Mutating an antibody Fv against a LexA repressor DNA-binding domain-containing protein

An arginine projecting from a loop, long enough to offer both a hydrocarbon stalk and a charged tip, marked the site addressed by this antibody Fv. The target was a LexA repressor DNA-binding domain-containing protein from Chitinophagaceae, and the sequence used may be one domain of it. Nothing here was measured: all structures and binding effects were predicted by computation.

Target sequence: MLGQEWLARFYETIAEDPRISVTHISVYLAIVYEVSRTGHDGAVDVDRQNIMRLAKVNSPTTYNRSLHALRVFGYIEYVPSPGRGKSIVRLRKM

Starting Fv: VH: QVQLVQSGAEVRKPGASTKVSCKASGYTFTDYLMHWVRQAPGQGLEWMGIINPKYGATTYAQKLQGRVTMTRDTSTSTVYMELSSLRSEDTAVYYCARTPQGRRRILFYTDYWGQGTLVTVSS VL: QSVLTQPSSVSGTPGQRVTISCSGSSSNIEGVGVNWYQQLPGTAPKLLIYGNNKRASGVPDRFSGSKSGTSASLAISGLQSEDEADYYCAAWDRDLAAQVFGGGTKLTVL

Heavy- and light-chain residues carry the prefixes H: and L:, and target residues carry none. Numbering is sequential along each chain and follows no antibody scheme. Each mutant was compared with the parent, the best design up to that point.

In the starting model, that arginine, Arg19, and the helical residue Phe73 both lay against H:Phe108 and L:Trp92. CDR-H2 gathered around neighboring Val72, while L:Val32 and L:Arg94 met Pro18 in the target's loop.

The mutation H:Asn52Leu, in CDR-H2, lowered computed binding. The asparagine had rested against Val72 and hydrogen-bonded to its backbone, whereas the mutant could not be placed on the target with confidence. Leucine is similar in size, but its side chain cannot form hydrogen bonds, so this spot probably needed a polar group.

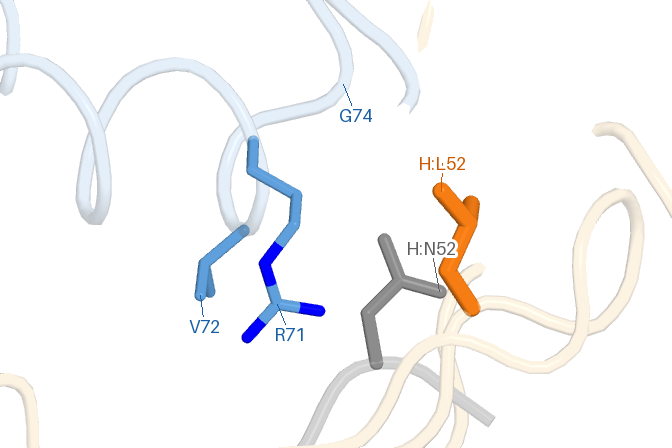
H:Asn52Leu beside Arg71, Val72 and Gly74, with the old side chain gray, the new one orange and target residues blue. The close-ups each come from a single predicted structure, whose polar contacts are dashed; a bond that most other predictions lack is treated as absent in the text.

H:Ala57Trp, in the same CDR, underperformed in silico. The alanine methyl group had fitted against Arg71 and Val72 at the end of a target helix. With tryptophan, the model found no reliable arrangement of the complex, which suggested too little room for an indole ring.

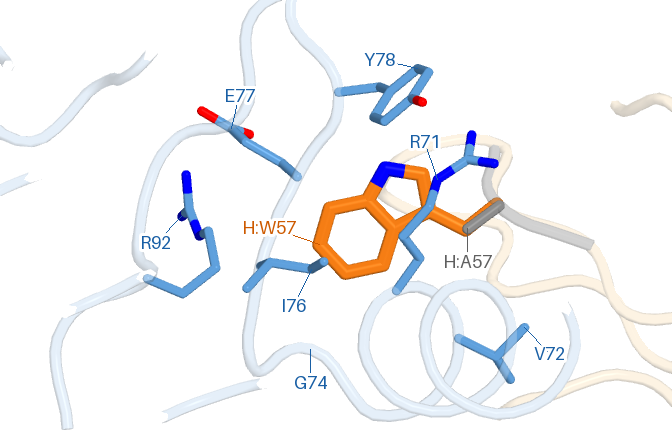
H:Ala57Trp laid onto the parent's pose, near Arg71, Val72, Glu77, Tyr78 and Arg92.

With H:Phe108Trp, in CDR-H3, computed binding stayed about level. Both rings lay against Arg19 and Phe73. An aromatic face suits an arginine's flat guanidinium group as well as another ring, and the larger indole apparently added nothing useful. Phenylalanine was retained.

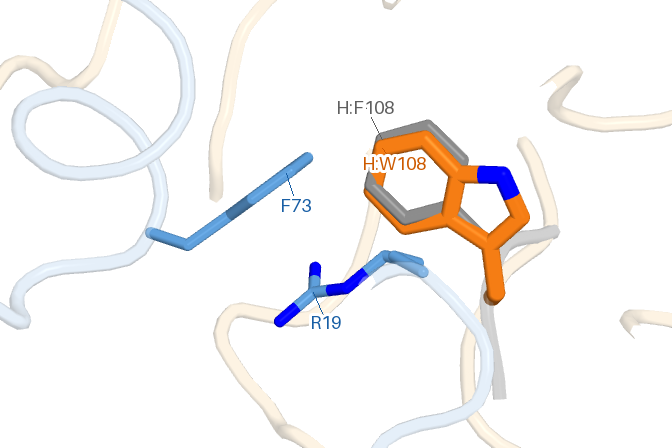
H:Phe108Trp with Arg19 and Phe73.

The CDR-L3 mutant L:Trp92Asn was less likely to bind, by the model. Tryptophan had covered the same pair, Arg19 and Phe73, and its replacement left the binding geometry uncertain. A small polar amide presumably could not supply the broad surface that these two side chains rested on.

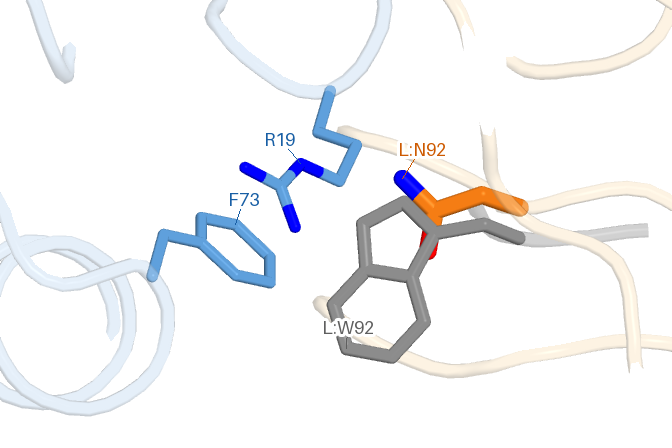
L:Trp92Asn with Arg19 and Phe73.

Computed binding went down with H:Thr58Asn, in CDR-H2. The threonine had only grazed His68 and Val72, yet the mutant gave no trustworthy model of the complex. The contacts did not explain this, although the branched threonine may have helped to hold the CDR in shape.

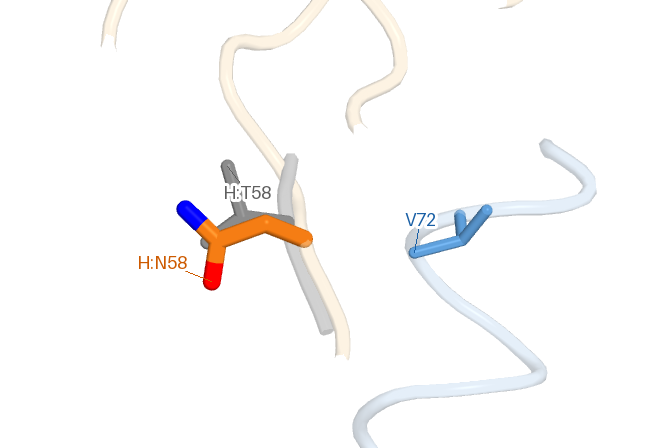
H:Thr58Asn near Val72.

H:Ala57Gln underperformed the parent in silico. In place of alanine's close fit against Arg71 and Val72, there was again no dependable docking. Glutamine is flexible and polar where tryptophan is rigid and aromatic, so the likeliest common problem was that both are much larger than alanine.

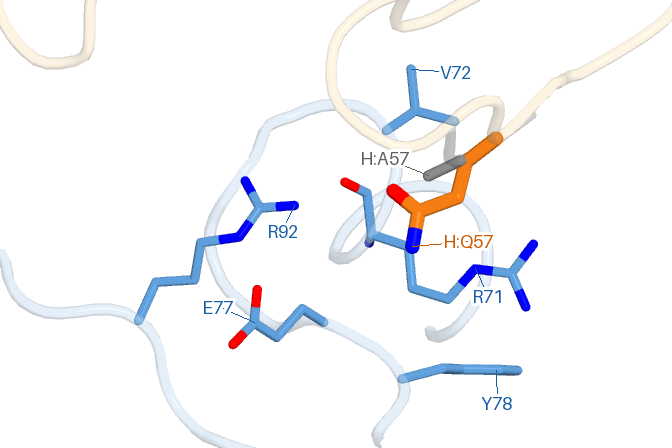
H:Ala57Gln among Arg71, Val72, Glu77, Tyr78 and Arg92.

For H:Asn52Trp, the model made binding less likely. The parent's asparagine had bonded to the Val72 backbone, but the tryptophan mutant had no well-defined position on the target. Taken with the leucine result, this suggested that a compact hydrogen-bonding side chain served here better than hydrophobic surface. The starting design was still the parent.

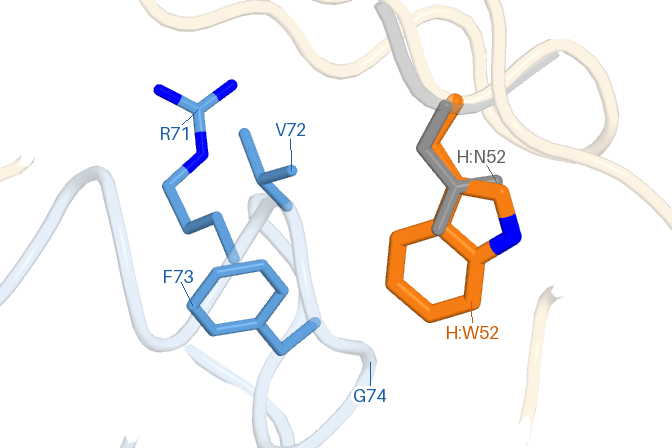
H:Asn52Trp laid onto the parent's pose, beside Arg71, Val72, Phe73 and Gly74.

H:Ile106Lys, in CDR-H3, raised computed binding greatly. Isoleucine had lain against Asp17 and Arg19, a hydrophobic group among charged ones. Lysine instead reached along Glu16, on the adjoining helix, and formed a salt bridge with it.

Other contacts shifted too. The H:Gly102 backbone bonded to Arg19, and H:Arg103 touched Thr13 and bonded to the Gly74 backbone, while H:Tyr55 lost its hydrogen bond to Arg92. The gain may therefore have reflected both the new charge pair and a better seating of CDR-H3. This mutant became the parent.

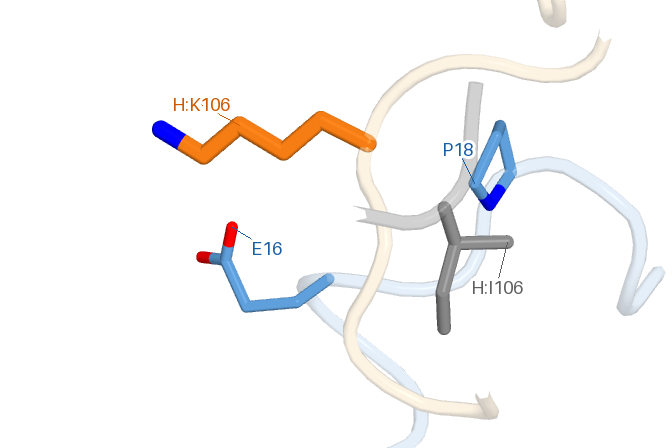
H:Ile106Lys near Glu16 and Pro18, with the old binder laid onto the new pose.

On this background, H:Ala57Gly brought computed binding down. Glycine kept only faint contact with Arg71 and Val72, and a restored bond from H:Tyr55 to Arg92 did not compensate. Removing the methyl group probably left a gap and may have loosened the backbone. Since the larger residues had also fared worse, the space appeared to be about the size of alanine.

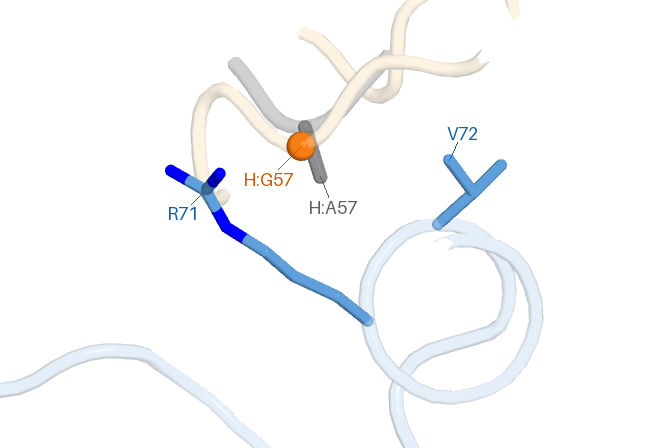
H:Ala57Gly facing Arg71 and Val72.

L:Arg94Lys, in CDR-L3, underperformed by a wide margin in silico. In the parent, the arginine lay along Arg19 and Ser21. Lysine kept Ser21 but exchanged Arg19 for Ile20, and its backbone bonded to His24. Because the charge was unchanged, the loss pointed to shape: a flat guanidinium group can stack against another arginine and donate hydrogen bonds in ways that lysine's amine cannot.

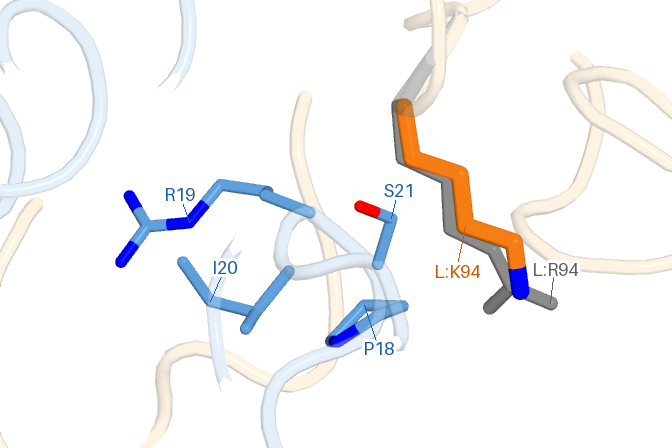
L:Arg94Lys along Pro18, Arg19, Ile20 and Ser21.

Also in CDR-L3, L:Ala97Asp made binding more likely, by the model. Alanine had merely touched Arg65. Aspartate kept that contact, added a salt bridge to Arg65, hydrogen-bonded to His24 and reached Ala69. A short carboxylate seemed well matched to this helical patch, where two target side chains could engage it.

Nearby, the L:Asp95 backbone gained a bond to Arg65 as H:Gln62 lost one. Farther off, H:Arg103 let go of Gly74, H:Tyr55 bonded to Arg92 again, and H:Lys54 came close to the like charge of Arg92. The mutation was carried forward alongside H:Lys106.

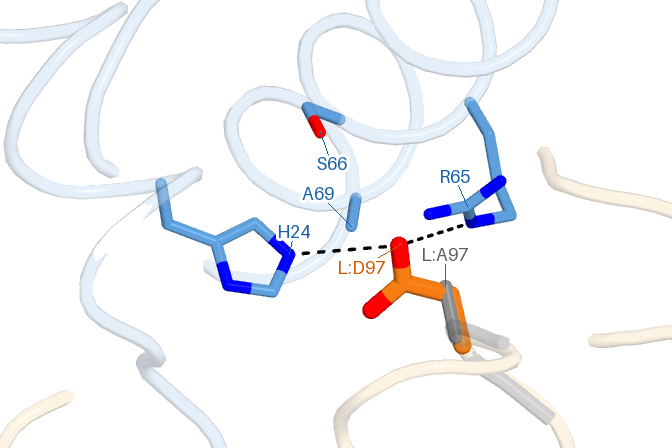
L:Ala97Asp with His24, Arg65, Ser66 and Ala69.

Computed binding went up with H:Gln101Asp, in CDR-H3. Glutamine had made no consistent contact with the target, whereas aspartate formed a salt bridge with Arg19. This arginine, already flanked by aromatic rings, thus acquired a counter-charge, a plausible source of the improvement.

In addition, H:Arg104 paired with Glu12, H:Arg103 recovered its bond to the Gly74 backbone, and the close approach of H:Lys54 to Arg92 disappeared, as did the H:Tyr55 hydrogen bond. The mutant, now carrying three mutations, became the parent.

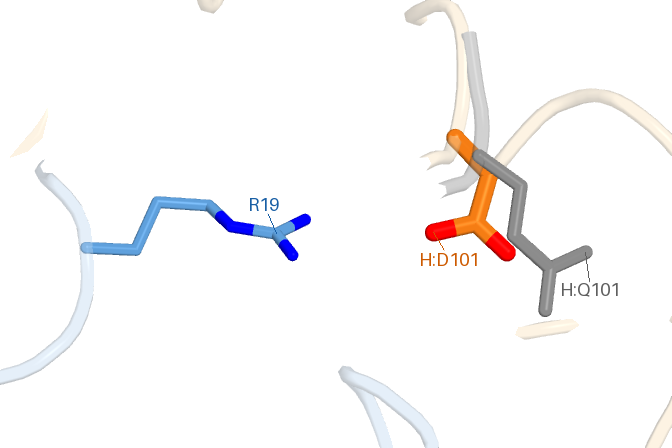
H:Gln101Asp with Arg19.

H:Tyr55Phe, in CDR-H2, performed much like the parent in silico. Tyrosine had touched Gly74 and Arg92; phenylalanine touched only Arg92, and H:Arg103 drew near that residue's like charge. The hydroxyl, whose bond to Arg92 had come and gone between parents, seemed to contribute little. Tyrosine stayed.

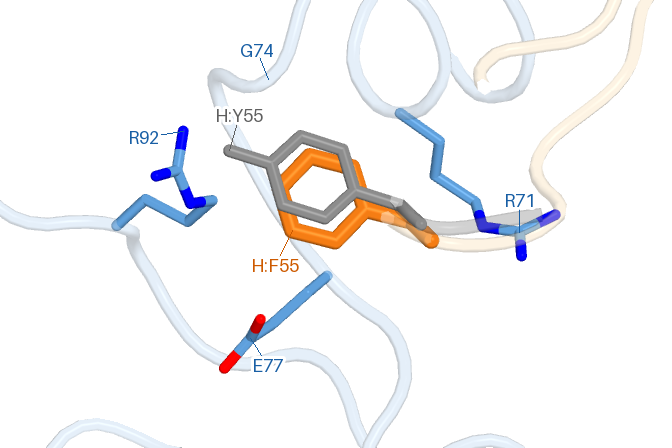
H:Tyr55Phe near Arg71, Gly74, Glu77 and Arg92.

The CDR-L3 mutant L:Asp95Asn was about as likely to bind as the parent, by the model. Both residues hydrogen-bonded to Arg65 through their own backbone, which probably explained why removing the side-chain charge mattered so little. The mutation was not adopted.

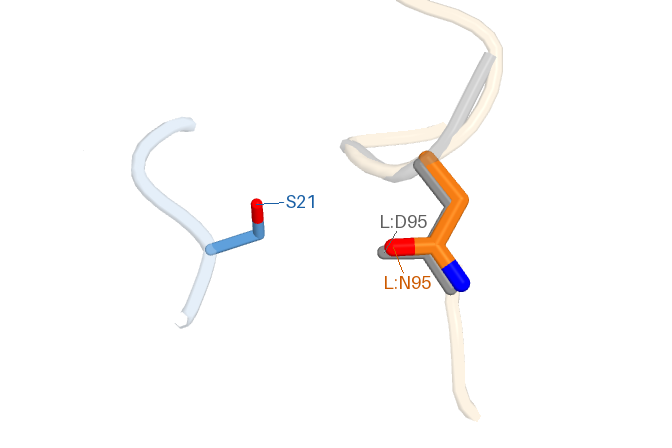
L:Asp95Asn near Ser21.

H:Lys106Arg left computed binding essentially unchanged. Arginine preserved the salt bridge, lay against Glu16 and added a hydrogen bond to the Ala15 backbone, while H:Arg103 picked up a contact with Met94. These additions brought no clear benefit, so the requirement seemed to be a long, positive side chain, which lysine and arginine provided and isoleucine did not. Lysine was kept.

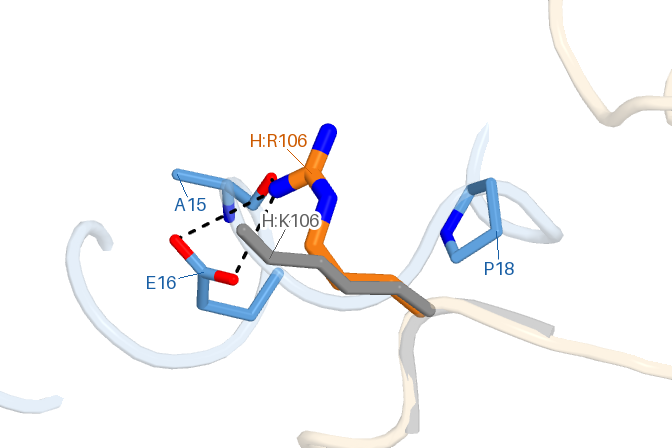
H:Lys106Arg with Ala15, Glu16 and Pro18.

The best design overall was H:Gln101Asp/H:Ile106Lys/L:Ala97Asp. It far outperformed the starting Fv in silico, and its interface was predicted with confidence.

Final Fv: VH: QVQLVQSGAEVRKPGASTKVSCKASGYTFTDYLMHWVRQAPGQGLEWMGIINPKYGATTYAQKLQGRVTMTRDTSTSTVYMELSSLRSEDTAVYYCARTPDGRRRKLFYTDYWGQGTLVTVSS VL: QSVLTQPSSVSGTPGQRVTISCSGSSSNIEGVGVNWYQQLPGTAPKLLIYGNNKRASGVPDRFSGSKSGTSASLAISGLQSEDEADYYCAAWDRDLDAQVFGGGTKLTVL

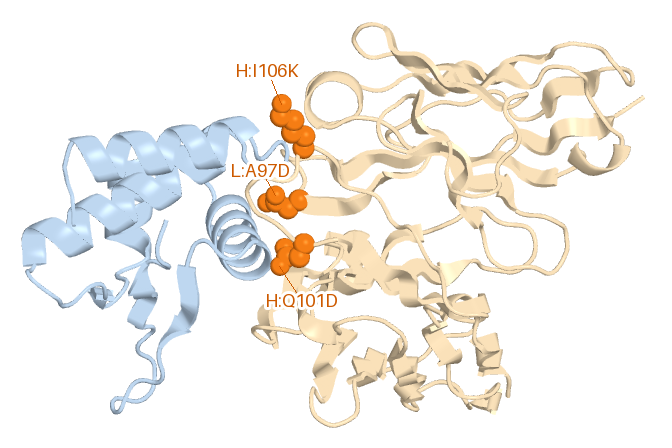
The whole final complex, with the target pale blue, the binder pale orange and the side chains that differ from the start as orange spheres.

For this target, the predictions favored a close-fitting center surrounded by complementary charges. Arg19 and Phe73 were best met by aromatic rings, with tryptophan at L:92 and either phenylalanine or tryptophan at H:108, while the Arg19 loop preferred arginine at L:94. The helix end at Val72 called for small residues: asparagine at H:52 to bond to the target backbone, alanine at H:57 to fill the space, and the original threonine at H:58.

The predicted gains all came with new salt bridges: lysine or arginine at H:106 for Glu16, aspartate at H:101 for Arg19, and aspartate at L:97 for Arg65, with His24 as a further partner. H:Arg103 and H:Arg104 extended the modelled interface to Gly74, Lys93, Glu12 and Thr13, although neither was tested by mutation. The hydroxyl at H:55 and the charge at L:95 appeared dispensable. The changes to avoid, by the model, were hydrophobic replacements at H:52, anything larger or smaller than alanine at H:57, a small polar residue at L:92, and lysine as a stand-in for arginine at L:94.